Designing a minibinder against a PIN family toxin

The target is the PIN family toxin component of a toxin-antitoxin system from an Omnitrophica bacterium.

Target sequence: MRIVCDTNVIVSGLLFGGKARDILSRIARGQITNHTSRILLSELEEVLSRPKFGLQPEQAIHLISLVRETFDIVHPKQSVSAVRADPDDGEVVAVAIESGSEYIVSGDNHLLDLKNWDQISILPPAEFLWKIGE

Starting binder sequence: MDDDEREMFRRFQEAFRYAKSSPNSFAFAIIFLSFLRFMKKFRDSTDSEEVKEAEKEFFDFFDKQ

All structures and binding effects described here are computed predictions, not measurements.

Is binding to the target worse or better with Leu33Glu? Much worse, by prediction. In the binder's second helix, Leu33 rests against the target's Leu14, Leu66, Val67 and Thr70. With glutamate there, no reliable complex emerges, probably because burying a charge in this largely nonpolar patch is costly. The starting design remains the baseline.

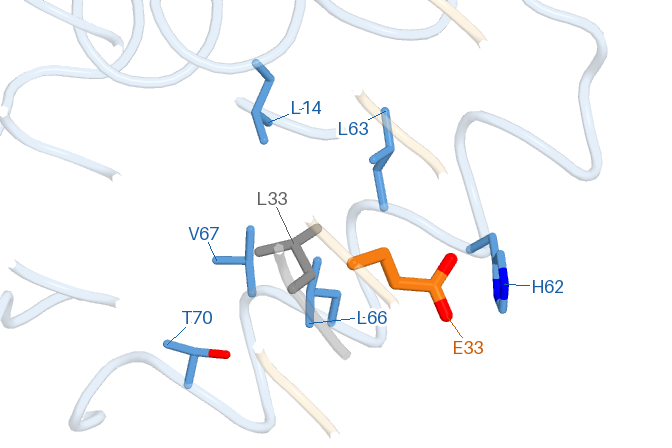
Leu33Glu near the target's Leu14, Leu63, Leu66, Val67 and Thr70, with the old side chain gray, the new one orange and target residues blue. These views use one predicted model apiece and draw its polar contacts as dashes; the text counts only contacts that most of the models share.

Could Phe26Tyr + Ile30Leu + Leu36Met + Phe58Val weaken the interaction with the target? Unlikely; they are predicted to strengthen it, and this design becomes the baseline. In the second helix, Tyr26 keeps phenylalanine's contacts with the target's Leu55, Gln59 and Leu63 and adds a hydrogen bond to its His62. Met36 takes over leucine's packing against the target's Ile27, Ala28 and Thr70. Leu30 touches the target more lightly than isoleucine does, and Val58, in the third helix, gives up contact with the target's Ala28. No single replacement can be credited.

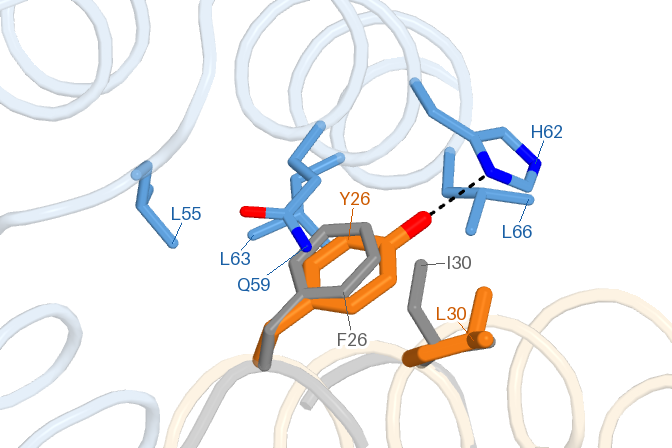
Phe26Tyr and Ile30Leu with the target's Leu55, Gln59, His62, Leu63 and Leu66.

Will the target be bound less tightly after Leu33Gly + Ser34Pro + Lys40Ala? Yes, far less tightly in the model, so the baseline stays. Gly33 only grazes the patch that leucine fills. Ala40 loses lysine's salt bridge to the target's Asp72 and hydrogen bond to its Phe71 backbone. Pro34 meets the target's Leu66 more fully than serine does, but proline and glycine side by side may destabilize the helix.

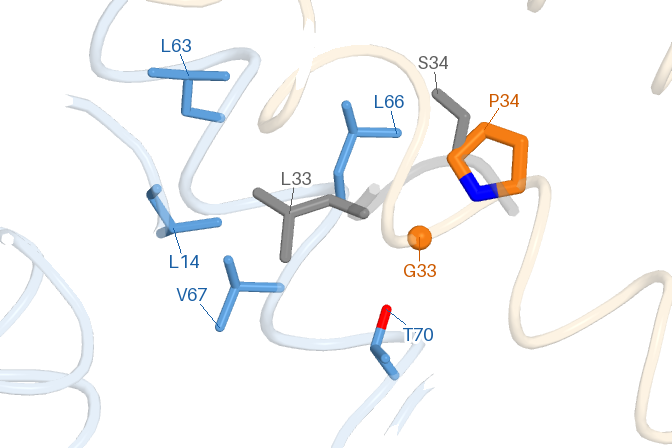
Leu33Gly and Ser34Pro with the target's Leu14, Leu63, Leu66, Val67 and Thr70.

If Arg37Leu + Lys41Leu + Phe62Tyr went into the binder, would the complex be more or less stable? Much less stable, as computed, and all are dropped. Arg37 lies against the target's Leu66 and Glu69, whereas Leu37 keeps only Glu69 and cannot complement its charge, which may contribute. Binder position 41 makes no lasting contact either way, and the third-helix ring at 62 moves from the target's Ala28 to its Arg21.

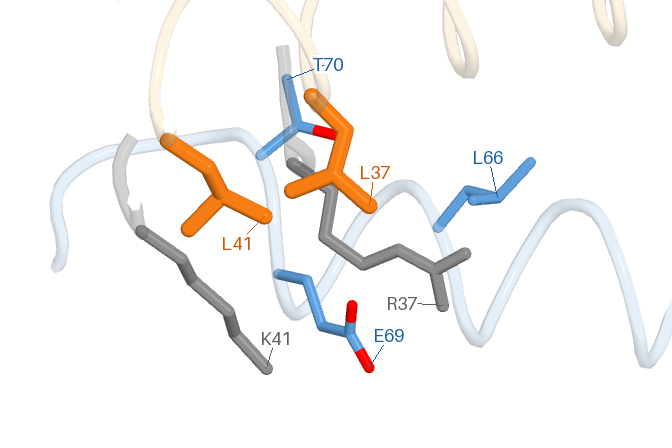
Arg37Leu and Lys41Leu with the target's Leu66, Glu69 and Thr70.

Does Tyr26Arg + Leu33Val + Asp63Pro affect how the binder binds the target? It seems to: predicted binding weakens sharply, with no dependable complex, and the baseline stands. Arginine removes the ring lying on the target's Leu55 and Leu63, valine has less reach than Leu33, and proline cannot form Asp63's salt bridge with the target's Arg29. Any of these could be responsible.

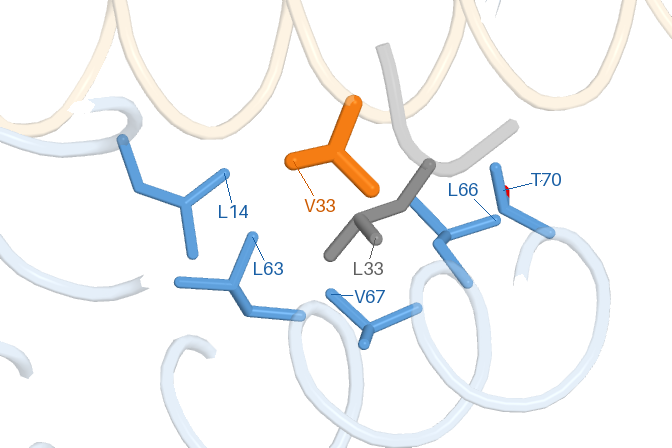
Leu33Val with the target's Leu14, Leu63, Leu66, Val67 and Thr70.

Is binding worse or better with Tyr26Lys + Phe28Tyr + Leu33Phe + Met36Lys? It is predicted to be far worse, and the design is set aside. The model cannot place the binder with confidence, so explanations are tentative. Both lysines bring charge to largely nonpolar contacts, and Phe33 may be too bulky for leucine's place. Tyr28 adds a hydroxyl to a ring that otherwise meets the target's Leu14 and Arg21.

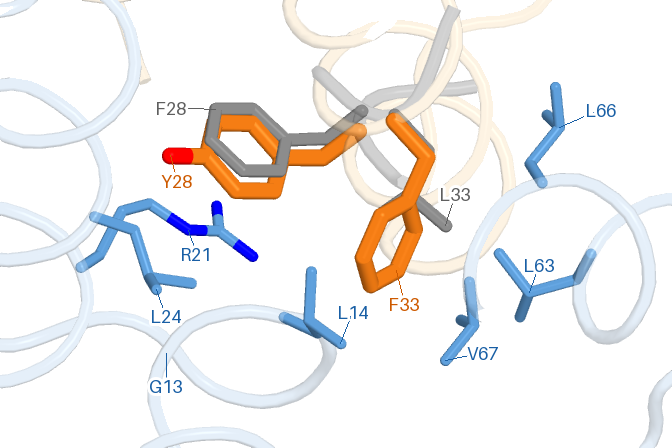
Leu33Phe and Phe28Tyr with target residues including Leu14, Arg21, Leu24, Leu63, Leu66 and Val67.

Could Leu30Lys + Phe35Tyr + Phe59Met + Asp63Asn weaken the interaction? Yes, they likely weaken it greatly, leaving the baseline unchanged. Lys30 leans on the target's His62, which leucine only brushes, and Tyr35 keeps the contact with its Ala28. The third helix loosens, however: Met59 lacks phenylalanine's firm packing on the target's Ala28 and Arg29, and neutral Asn63 loses the salt bridge to that arginine. The binder's Phe28 and Phe32 also leave the target's Leu14.

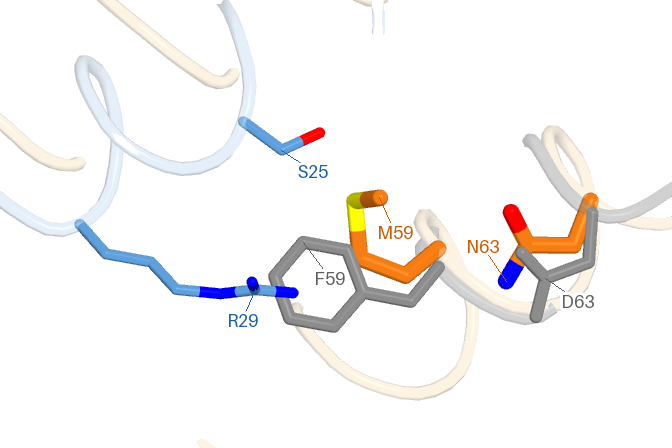
Phe59Met and Asp63Asn with the target's Ser25 and Arg29, the old binder laid onto the new pose.

Will the target be bound less tightly after Phe32Val + Phe35Val + Phe62Lys? Yes, much less tightly by prediction, so none is kept. Phe32 sits against the target's Leu14, Leu24, Ala28 and Phe71, a surface that Val32 scarcely reaches. Val35 and Lys62 both lose the target's Ala28, and the binder shifts. Removing so much nonpolar bulk at once plausibly leaves the interface underfilled.

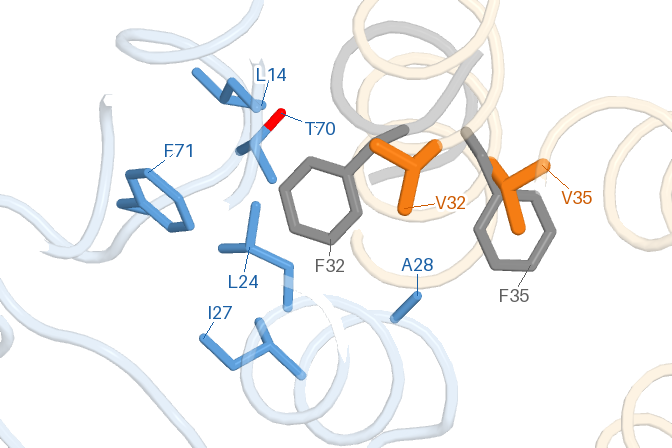
Phe32Val and Phe35Val with the target's Leu14, Leu24, Ile27, Ala28, Thr70 and Phe71.

If Ala29Gln went into the binder, would the complex be more or less stable? The model makes it far less stable, and alanine stays. Ala29, in the second helix, tucks against the target's Leu14 and Leu63. Glutamine keeps both, reaches the target's Leu15 and hydrogen bonds to its Leu14 backbone. Yet the binder's Ser25 loses its packing on Leu15, and its Phe28 and Phe32 lose Leu14. The larger side chain seems to push its neighbors away.

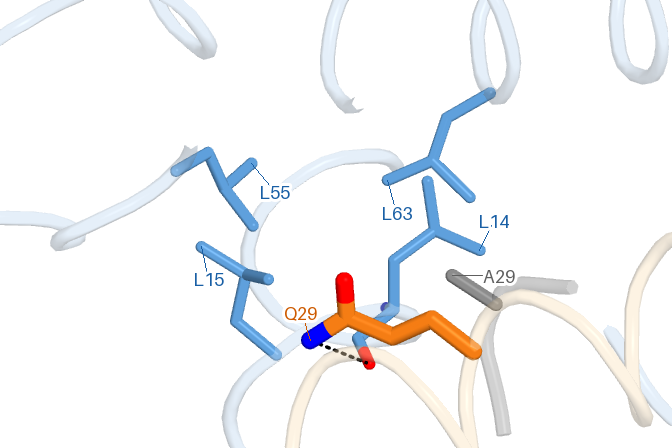
Ala29Gln with the target's Leu14, Leu15, Leu55 and Leu63.

Does Glu7Lys + Phe12Val + Ile31Leu affect binding? It seems to: predicted binding improves, making this the baseline. Binder positions 7 and 12, in the first helix, and 31, in the second, have no lasting target contact before or after. Elsewhere, the binder's Arg43 gains a hydrogen bond to the target's Ala28 backbone, while its Phe32 and Phe62 lose some packing. The contacts do not readily explain the gain.

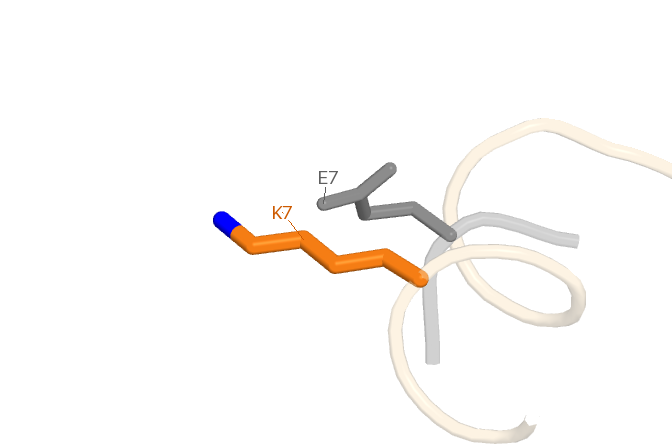
Glu7Lys, with no target residue close enough to be drawn.

Is binding worse or better with Phe32Leu? Better, as computed, and leucine joins the baseline. Both side chains rest on the target's Leu24, but the binder's Phe59 now reaches the target's Ser25, and its Phe62 reaches Arg21. Leucine may let the third helix settle closer while still filling space that valine leaves open.

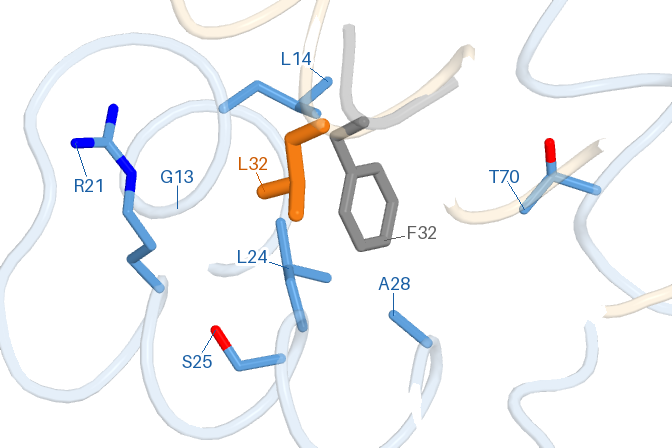
Phe32Leu with target residues including Leu14, Arg21, Leu24, Ser25 and Ala28.

Could Ser25Asp + Tyr26Met + Ala29Lys + Leu32Phe weaken the interaction? Yes, a severe weakening is expected, with no credible complex, so the baseline holds. The binder's Ser25 hydrogen bonds to the target's Leu15 backbone, and aspartate may be unable to do the same. Met26 gives up the ring, Lys29 puts a long, charged chain in alanine's tight spot, and Phe32 undoes the previous gain. Their separate effects are unknown.

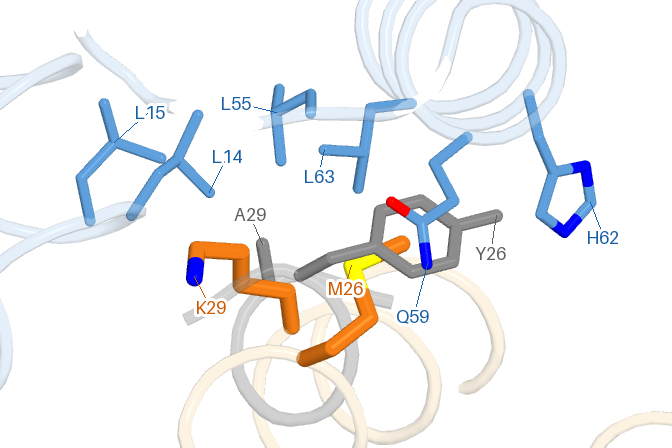
Tyr26Met and Ala29Lys with the target's Leu14, Leu15, Leu55, Gln59, His62 and Leu63.

Will the target be bound less tightly after Ser22Asp + Phe59Leu + Phe62Leu? No, the prediction is tighter binding, and all are carried forward. Leu59 preserves the packing on the target's Ser25 and Arg29. Leu62 exchanges ring packing on the target's Arg21 for a hydrogen bond from that residue to its own backbone, and the binder's Met36 gains the target's Leu24. Binder loop position 22 has no steady contact either way. The smaller side chains may fit more snugly, although the binder's Asp63 now lies near the target's like-charged Asp22.

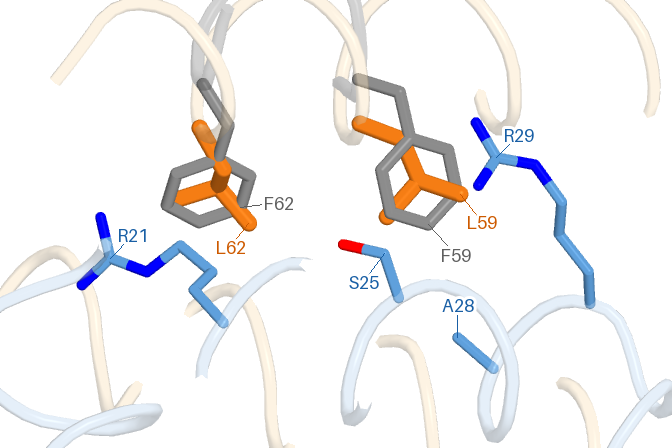
Phe59Leu and Phe62Leu with the target's Arg21, Ser25, Ala28 and Arg29.

If Arg37Gly + Glu55Arg + Leu62Phe went into the binder, would the complex be more or less stable? Much less stable in the model, and the baseline is retained. Gly37 loses arginine's packing on the target's Leu66 and salt bridge to its Glu69, though the binder's Arg11 now pairs with that glutamate. Arg55 loses glutamate's light touch on the target's Arg29, perhaps through repulsion. Phe62 returns to packing on the target's Arg21 in place of the hydrogen bond.

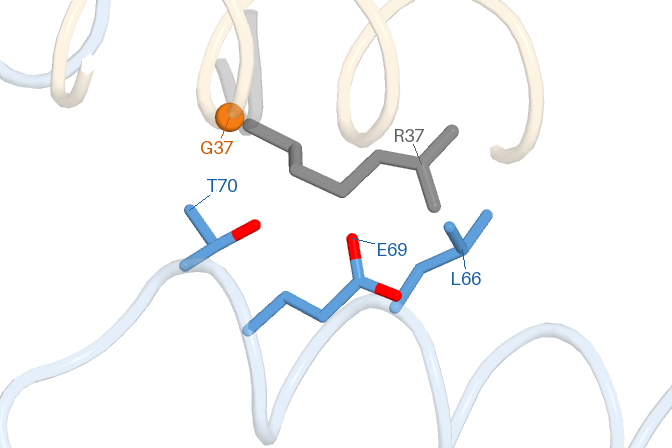
Arg37Gly with the target's Leu66, Glu69 and Thr70.

Does Tyr26Phe affect binding? It doesn't appear to: predicted binding is about the same, and the baseline keeps tyrosine. Phenylalanine covers the target's Leu55, Gln59 and Leu63 as before, losing only the hydrogen bond to its His62. That bond therefore seems to add little.

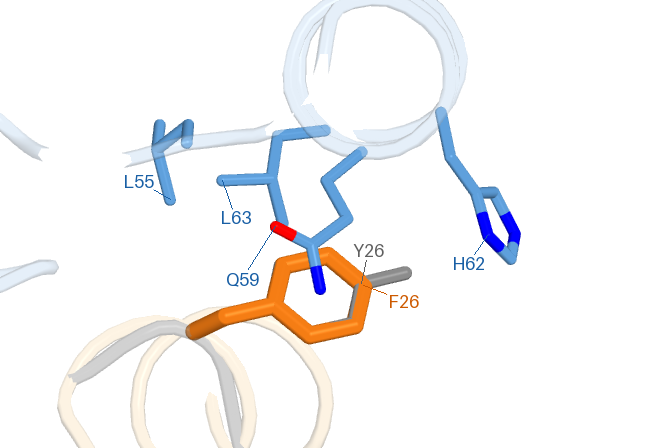
Tyr26Phe with the target's Leu55, Gln59, His62 and Leu63.

Is binding worse or better with Ala29Leu + Arg43Pro + Glu55Gln + Leu59Lys? Far worse, by prediction, so these are discarded. Like glutamine, Leu29 reaches the target's Leu15 while the binder's Ser25 loses its packing there, again suggesting crowding. Pro43 forfeits arginine's hydrogen bond to the target's Ala28 backbone and contacts with its Arg29 and Gly30. Gln55 and Lys59 both lose touch with the target's Arg29.

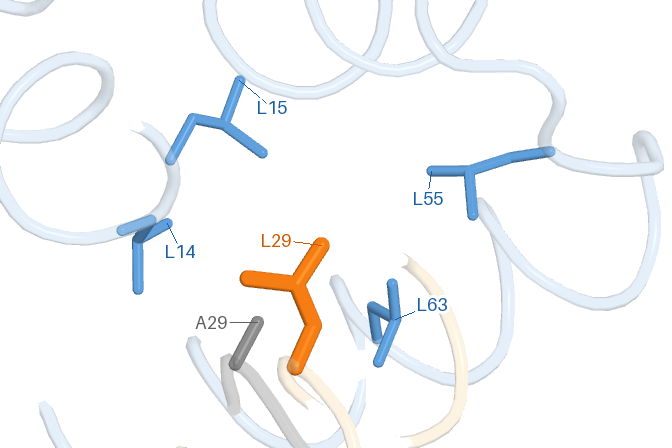
Ala29Leu with the target's Leu14, Leu15, Leu55 and Leu63.

The best design overall is the baseline reached with Ser22Asp + Phe59Leu + Phe62Leu. It also carries Glu7Lys + Phe12Val + Phe26Tyr + Ile30Leu + Ile31Leu + Phe32Leu + Leu36Met + Phe58Val, and is predicted to bind far better than the starting design.

Final binder sequence: MDDDERKMFRRVQEAFRYAKSDPNSYAFALLLLSFMRFMKKFRDSTDSEEVKEAEKEVLDFLDKQ

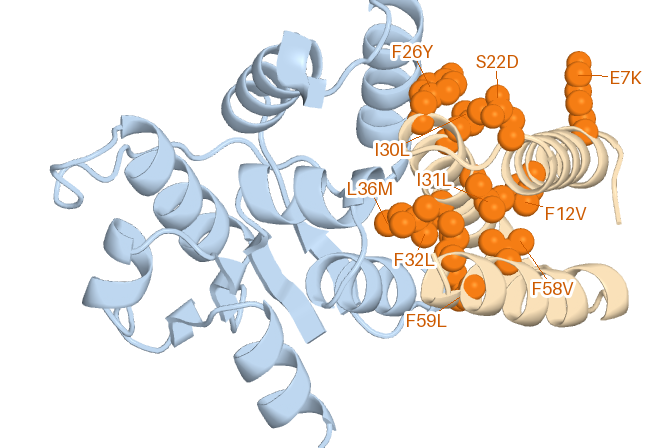
The final complex, with the target pale blue, the binder pale orange and side chains that differ from the start as orange spheres.

For this target, the predictions favor a binder helix with a closely fitted nonpolar face. Single replacements give the clearest guidance: leucine rather than glutamate at binder position 33, against the target's Leu14, Leu63, Leu66 and Val67; small alanine at 29, beside the target's Leu14; and leucine over phenylalanine at 32, on the target's Leu24. Either aromatic ring tested at 26 serves against the target's Leu55 and Leu63.

With less certainty, since they change only in groups, the predictions favor the binder's nonpolar Phe35, Met36, Leu59 and Leu62 along the target helix running from Arg21 to Arg29. Around this core, the binder's Arg37 and Lys40 pair with the target's Glu69 and Asp72, while its Ser25 and Arg43 hydrogen bond to the target's backbone. The changes to avoid are charge in the nonpolar face, added bulk at 29 and, probably, glycine or proline in the contacting helices.